# An antibody meets magnesium-dependent phosphatase-1

We start with an antibody Fv that sits across a surface made mostly of loops on magnesium-dependent phosphatase-1 from Tuberaceae.

Here is the target: MDPPKTLTDTHPLPKLIIFDLDFTLWPYWIDTHAIPPLRLPPPPPPPPPPPSSPLPTLLDATNTPLPLYPATLPLLAHLASASGVRLAVASRTHTPALALQALDLYNVRQYFDYLEIYPGSKTRHMHRLREKSGVEFRDMLFFDDERRNRDVCGLGVWFVLVGERGVGGGLFDRGVRGWRGGVGVAGAEEGKEVVEVVEVGLI

And the starting design: VH: QVQLVESGAEVKKPGSSVKVSCKASGGIFSIPGISWVRQAPGRGLEWMGRFHPRLGAANYAQNFPGRVTITADKSTSTVYMELRSLTSDDTAVYYCARVHYGKALDVWGQGTMVTVSS VL: AIRMTQSPSTLSASVGDRVTITCRASQTLYDFLAWYQQKPGKAPKLLIYDADFLLSGVPSRFSGSGSGTEFTLTISSLQPDDFATYYCQQPYPFPSATFGQGTRLEIK

A model of the two together, with the target as the first chain:
Amino acid sequence: MDPPKTLTDTHPLPKLIIFDLDFTLWPYWIDTHAIPPLRLPPPPPPPPPPPSSPLPTLLDATNTPLPLYPATLPLLAHLASASGVRLAVASRTHTPALALQALDLYNVRQYFDYLEIYPGSKTRHMHRLREKSGVEFRDMLFFDDERRNRDVCGLGVWFVLVGERGVGGGLFDRGVRGWRGGVGVAGAEEGKEVVEVVEVGLI
Amino acid sequence: QVQLVESGAEVKKPGSSVKVSCKASGGIFSIPGISWVRQAPGRGLEWMGRFHPRLGAANYAQNFPGRVTITADKSTSTVYMELRSLTSDDTAVYYCARVHYGKALDVWGQGTMVTVSS
Amino acid sequence: AIRMTQSPSTLSASVGDRVTITCRASQTLYDFLAWYQQKPGKAPKLLIYDADFLLSGVPSRFSGSGSGTEFTLTISSLQPDDFATYYCQQPYPFPSATFGQGTRLEIK
């Protein structure tokens, strides 16, 4: 996956990029689709797989595969390499410890500067992220698959609706461009904007 | 808008099996899940299990030990629930329902009456 | 499994009344609780999920509240269309998702 174009142009980036987990980074609900313990699958036999690597997958106690979305790992790697951008998780999951274990086993936990994982309204998650990071709400870009979580827009956080394919470079670029347009046009007068970025086939 | 259409009413003998179908109009098998819920006449709602189309995995209620299998056919956008070893206590309306936000059941089929009698 | 207990089992009320139905869980659900309405011969209809989030198209006289182990469904001014049976549900499948036993709301 090539870097998202908005990471390599000369235009502004949000200071904090925030991701939901379930149906955003992975296509399942960790609290209802996964039965602990989680584990890595057996390593493939030699020779090793080609350099364009297969999707990381975990197994649950019943051998159900728990994959990431195809673009999750390459997107996070590009974002973690970018200057001036911090990463966070905001998740409502009923099983925070299991979600943290999954992030560890996928080997993606180290990409995140902040982890806000607990039940309740995501407006609380955003308040805690502001407190911990010092980043103002208008400089936060939040990716989430559930429309109910658009209530964060009332704080000034920019919301991106994630479609059935999860996160990706195209969705990320559309989200950043929406944030840039709102900051440049509406930021002085409107307060907040909802960025509706949709993939074909969901609207 | 998604609609769920179930197969027609069935009359079965004790000891046999029933397989109820649930077709999702609008055709895409990208939803988080389909659950099956039954309701005996004059009784409350009883959850039977859930199927996760993308993972190809199902979870079953413990009160149906080994008796329920939920499967799907992506090409026809249809989910099936098979209940084995029927008794008269299995006489009920069987609903399929889409699992969506809050893990709630936001779209319901019309229900399939299954009558188990000798 | 998480036990769900509704009260009352039957409630008689008049058009215009404010009614409240209670649902209790045997362990915390946080805010993960749904409410359904069912009329005779029909499938249940989702009204509220996540304890207090009203679905689009559901009349604003319906509201939900609560967290943890105690939840309420309120109808602020009862209408003729509201006479039905109401169920709460905890949606987690381990070991089974469960419904309350139902509350039948009858015309007085």

Every structure and binding effect here is computed, not measured. H: and L: mark the antibody's heavy and light chains, each numbered sequentially, and target residues have no prefix.

The heavy chain covers the target loop from P27 to H33, helped at T32 by CDR-L3. The light chain also sets aromatic rings against H94 and offers aspartates to two arginines, R92 and R148.

## The T32 loop and the arginine pair

Round one is H:H52→L / H:K103→N / L:F94→L. The histidine hydrogen-bonds to H33 and the P27 backbone. The lysine pairs with D31 and lies against W29 and T32, and the phenylalanine touches T32 and I35. Relative to the parent, our best design so far, the trio seems to leave predicted complex formation about the same, so we keep the parent. The new side chains still meet H33, T32 and I35, and that packing may offset the lost polar bonds.

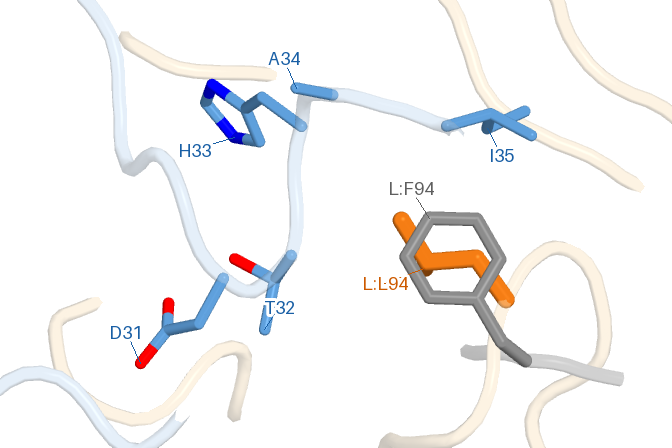
L:F94→L near T32, H33 and I35, with the old side chain gray, the new one orange and target residues blue. Only one of the repeated predictions is pictured each time, with dashes for its possible hydrogen bonds; the text follows the consensus of the predictions, so the two can differ.

Round two, L:D50→W, replaces the CDR-L2 aspartate that bridges R92 and R148. It would seem to leave predicted affinity far lower. No reliable pose emerges, but a bulky neutral ring cannot supply those salt bridges, which is a likely cause.

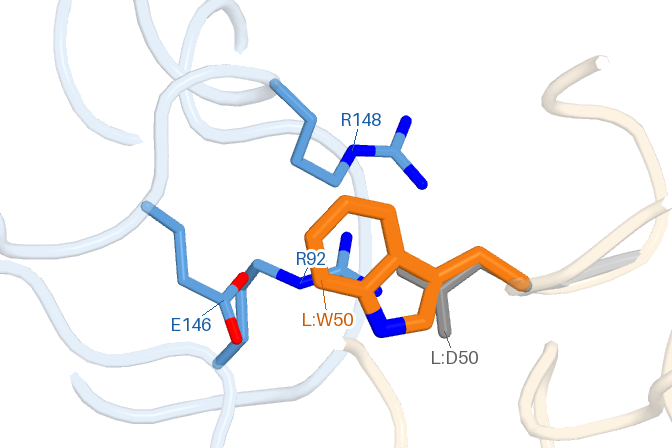
L:D50→W laid onto the parent's pose, beside R92, E146 and R148.

Round three is H:H100→Q, at a CDR-H3 histidine that only grazes W29. Binding-wise, the variant is predicted to be improved, and it becomes the parent. Glutamine also just grazes W29, so the contacts don't explain the gain.

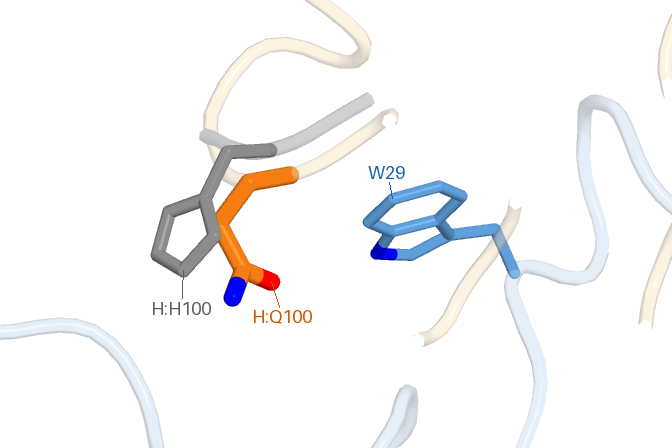
H:H100→Q beside W29.

Round four combines H:H52→G / L:Y92→L / L:P93→S. The histidine bonds to H33, both CDR-L3 residues rest on T32, and the tyrosine also reaches H94. The model says this weakens the interface. Glycine loses hold of the target, leucine keeps only H94, and serine merely brushes D31 and T32. Thinner packing along this loop may be responsible.

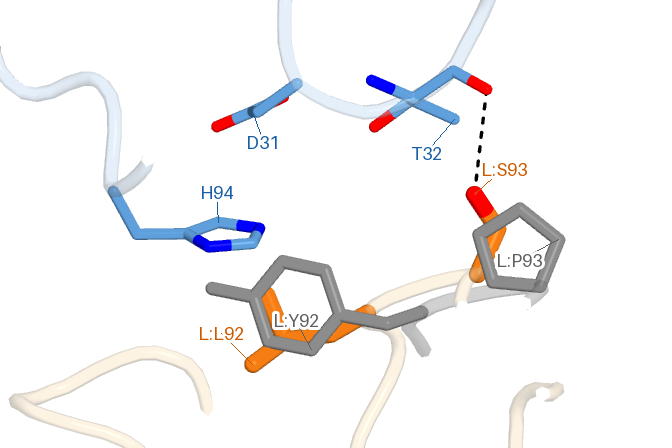
L:Y92→L / L:P93→S near D31, T32 and H94.

Round five returns to the aspartate between R92 and R148 with L:D50→R. Modelled with the target, this is seemingly a far weaker binder, and its placement is uncertain. A positive charge facing two arginines would plausibly trade attraction for repulsion.

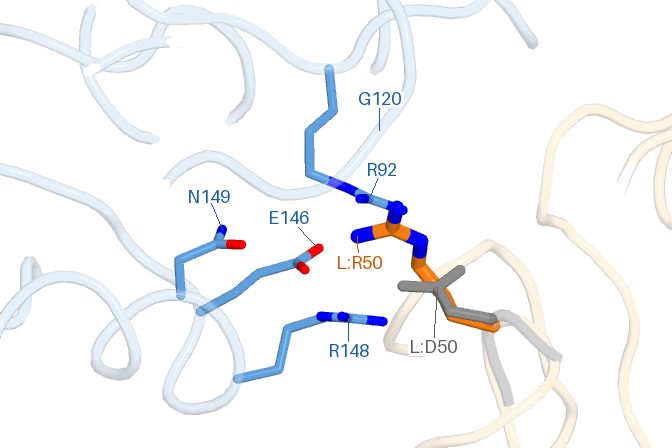
L:D50→R laid onto the parent's pose, near R92, E146 and R148.

## The CDR3 loops and the H33 contact

Round six is H:Y101→K / H:L105→M / L:Y92→L. The heavy-chain tyrosine bonds to the D145 backbone and touches E146, H:L105 has no steady contact, and the light-chain tyrosine spans T32 and H94. This design is predicted to outbind the parent, and all three replacements go forward. Yet neither new heavy-chain residue holds the target, and L:L92 touches only H94. L:F94 gains contact with H94, but other bonds disappear, leaving no clear explanation.

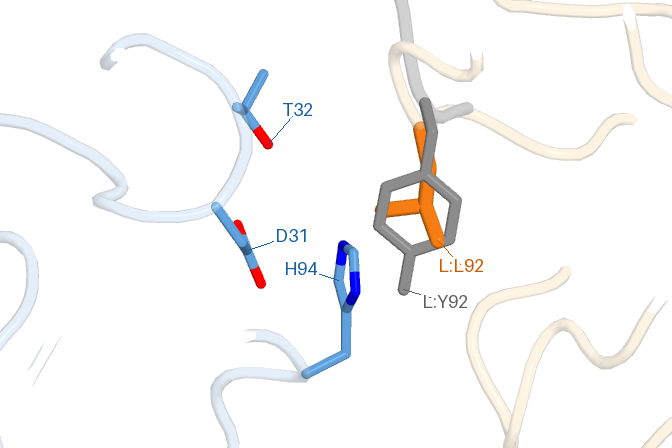
L:Y92→L near D31, T32 and H94.

Round seven takes H:H52→G alone. In this parent, the CDR-H2 histidine bonds to the P27 backbone and leans on Y28 and H33. The replacement seems to strongly disfavor complex formation in the model. Glycine keeps none of these contacts, and L:P93 slips off T32. Since leucine is tolerated in round one, filling this space probably matters more than hydrogen bonding.

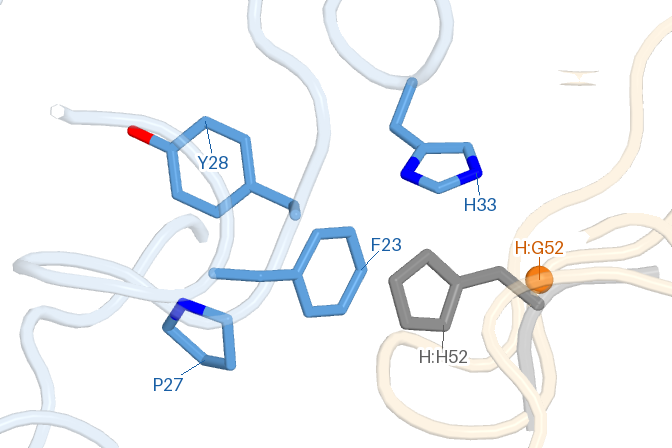
H:H52→G beside P27, Y28 and H33.

Round eight, L:A97→V, changes a CDR-L3 residue with no lasting target contact. It would seem to leave computed affinity about where it was, and the parent stays. Valine doesn't engage the target either.

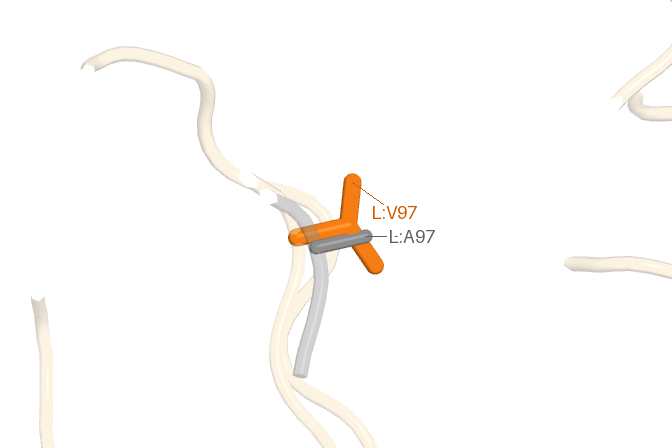
L:A97→V, with no target residue close enough to draw.

Round nine is H:I31→F / L:P91→T / L:P93→S. Of these, only L:P93 holds the target, at T32. In predicted binding, the variant is essentially unchanged, so we set it aside. Serine skims D31 and H94, and the other two stay clear. New hydrogen bonds, from H:H52 to H33 and H:K103 to T32, may balance the lost packing.

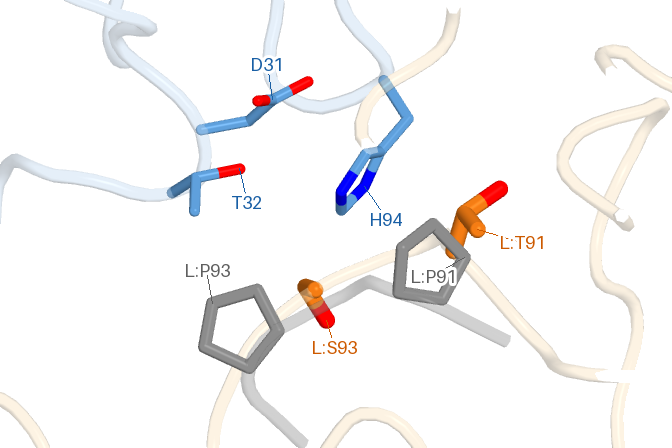
L:P91→T / L:P93→S near D31, T32 and H94.

Round ten regroups these as L:P91→T / L:P93→S / L:A97→V, where again the only existing contact is L:P93 on T32. The model says this strengthens the interface, and we have a new parent. The new residues hardly meet the target, but the hydrogen bonds of round nine return, and the L:L92 backbone now bonds to H94. Perhaps losing the rigid prolines while adding valine lets CDR-L3 settle differently. The credit belongs to the combination.

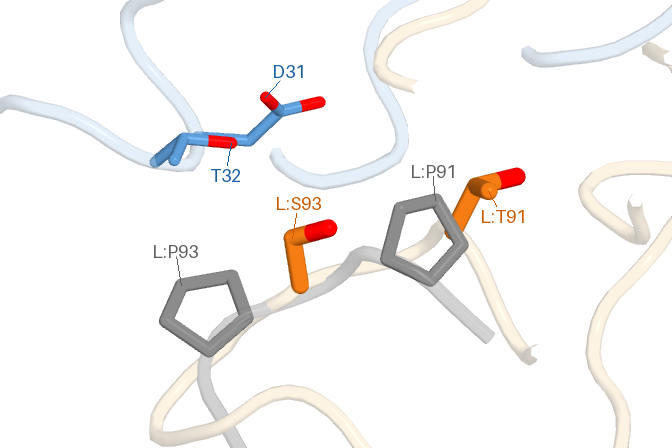
L:P91→T / L:P93→S beside D31 and T32.

## The CDR-H2 edge and the surroundings of R92

Round eleven is H:R54→Y / H:L55→D / L:D31→S. The arginine touches P27 and bonds to the E164 backbone, the leucine lies on T64 and P67, and the aspartate pairs with R92. As modelled, the variant is seemingly a much weaker binder, with no dependable pose. Losing a salt bridge and putting a charge against P67 could both hurt, but we can't separate the effects.

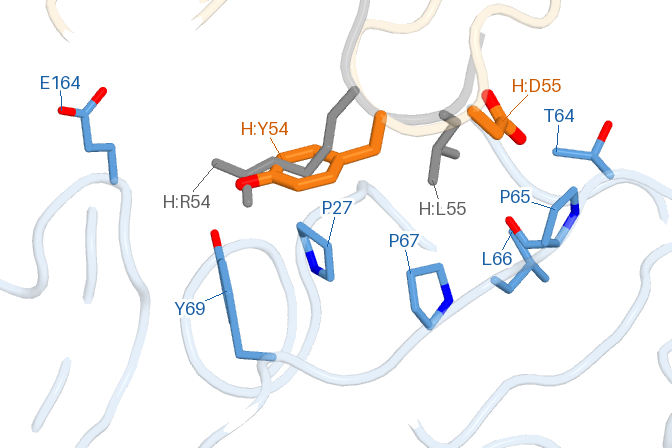
H:R54→Y / H:L55→D laid onto the parent's pose, near P27, T64, P67 and E164.

Round twelve is H:R50→K / H:G102→E / L:D50→Q. The arginine rests on T32, the glycine backbone bonds to E146, and the aspartate bridges R92 and R148. This binder is predicted to underperform the parent. Lysine keeps T32, while glutamine touches both arginines without salt bridges. Glutamate pairs with R92 but sits close to the negative E146, so it may be a poor substitute for the lost aspartate.

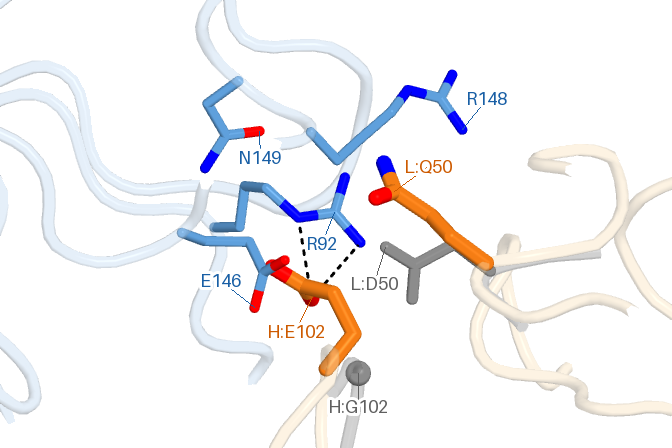
H:G102→E / L:D50→Q among R92, E146 and R148.

Round thirteen is H:G102→Y / L:F32→W / L:S56→R. The glycine bonds to E146, the CDR-L1 phenylalanine lies against R92, H94 and P119, and the serine is off the interface. Relative to the parent, these seem to sharply disfavor predicted complex formation. Tyrosine keeps the backbone bond, tryptophan exchanges P119 for T93, and arginine makes no steady contact. The larger rings might strain the fit, though the contacts alone don't account for such a drop.

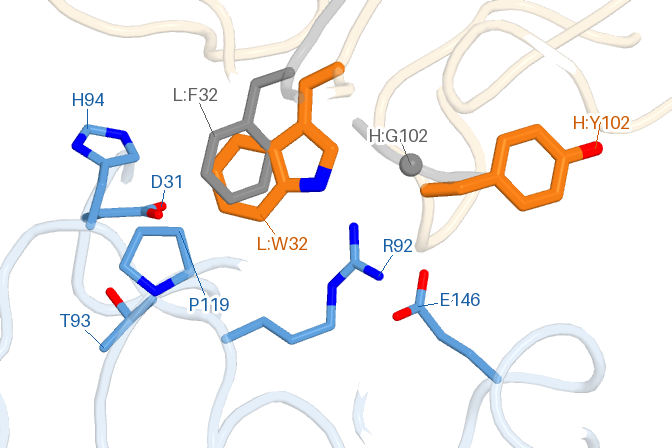
H:G102→Y / L:F32→W near R92, T93, H94, P119 and E146.

## Around H94

Round fourteen is H:H52→L / H:K101→Y / L:L92→V. The histidine bonds to H33, the lysine grazes E146, and the leucine holds H94 through packing and a backbone bond. Predicted affinity would seem to stay about level, and we keep the parent. The new leucine rests on H33, tyrosine finds no steady partner, and valine preserves both H94 interactions. That retained packing probably suffices.

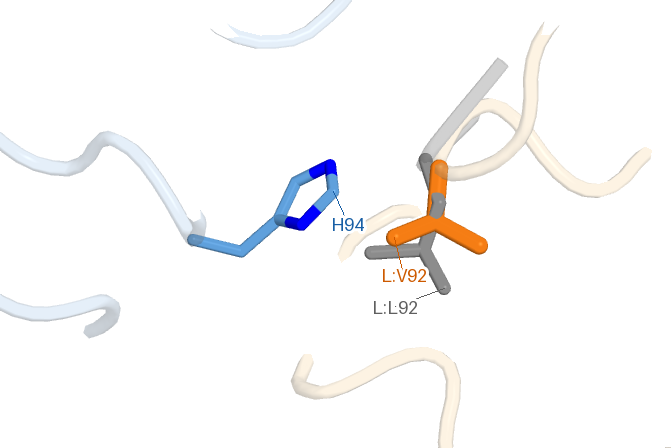
L:L92→V beside H94.

Round fifteen is L:Y30→E / L:D31→E / L:L92→D. The tyrosine covers H94 and P119, the aspartate pairs with R92, and the leucine holds H94. Binding-wise, the variant is predicted to be severely impaired, and it has no trustworthy pose. Despite the arginine nearby, carboxylates probably cannot stand in for the hydrophobic surfaces around H94.

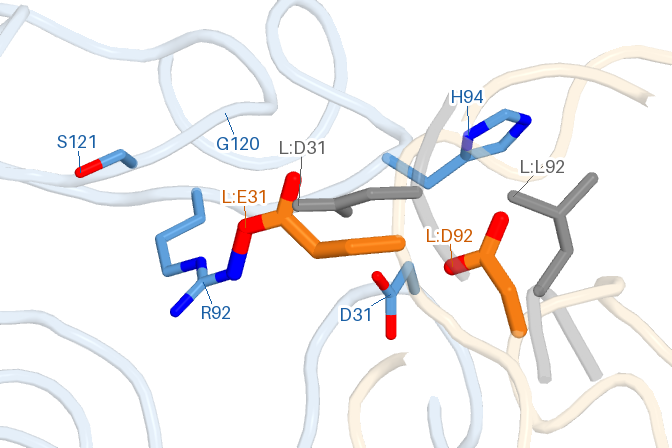
L:D31→E / L:L92→D laid onto the parent's pose, near D31, R92 and H94.

Round sixteen changes that same leucine on H94 alone, with L:L92→F. The model says the interface stays about as strong, so the parent remains. Phenylalanine keeps the packing and the backbone bond, suggesting that this position accepts hydrophobic side chains of several sizes.

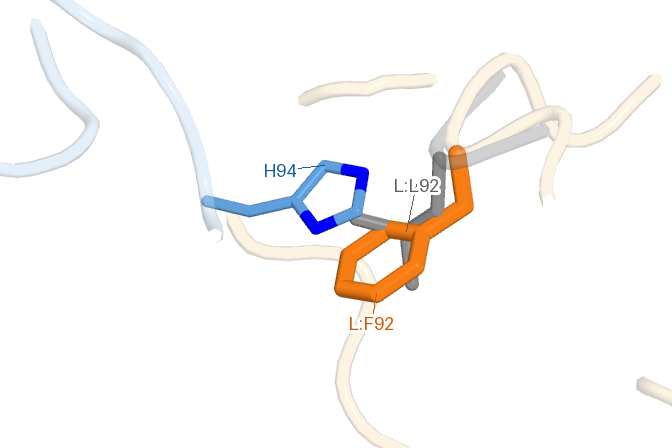
L:L92→F beside H94.

## The whole interface

The best design comes from round ten and is predicted to bind far better than the start. It carries H:H100→Q / H:Y101→K / H:L105→M / L:P91→T / L:Y92→L / L:P93→S / L:A97→V.

Its sequence is: VH: QVQLVESGAEVKKPGSSVKVSCKASGGIFSIPGISWVRQAPGRGLEWMGRFHPRLGAANYAQNFPGRVTITADKSTSTVYMELRSLTSDDTAVYYCARVQKGKAMDVWGQGTMVTVSS VL: AIRMTQSPSTLSASVGDRVTITCRASQTLYDFLAWYQQKPGKAPKLLIYDADFLLSGVPSRFSGSGSGTEFTLTISSLQPDDFATYYCQQTLSFPSVTFGQGTRLEIK

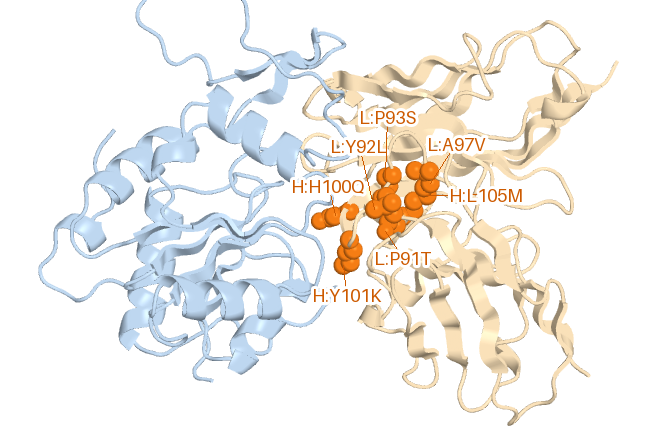
The final complex, with the target pale blue, the binder pale orange and side chains that differ from the start as orange spheres.

So what does this target want? Most clearly, the predictions favor aspartate at L:50, facing R92 and R148, and a side chain at H:52 that packs against H33, whether histidine or apparently leucine. At L:92, they accept leucine, valine or phenylalanine against H94.

With less certainty, because the replacements come in groups, they favor keeping the rings of L:Y30 and L:F32, the charge of L:D31, the small H:G102, and H:R54 and H:L55 in CDR-H2. The predicted gains come from CDR3 changes, mostly at residues that scarcely touch the target, so those positions deserve exploring. What the predictions advise against is tryptophan or positive charge at L:50, glycine at H:52, and probably acids in place of the hydrophobic contacts with H94 or P67.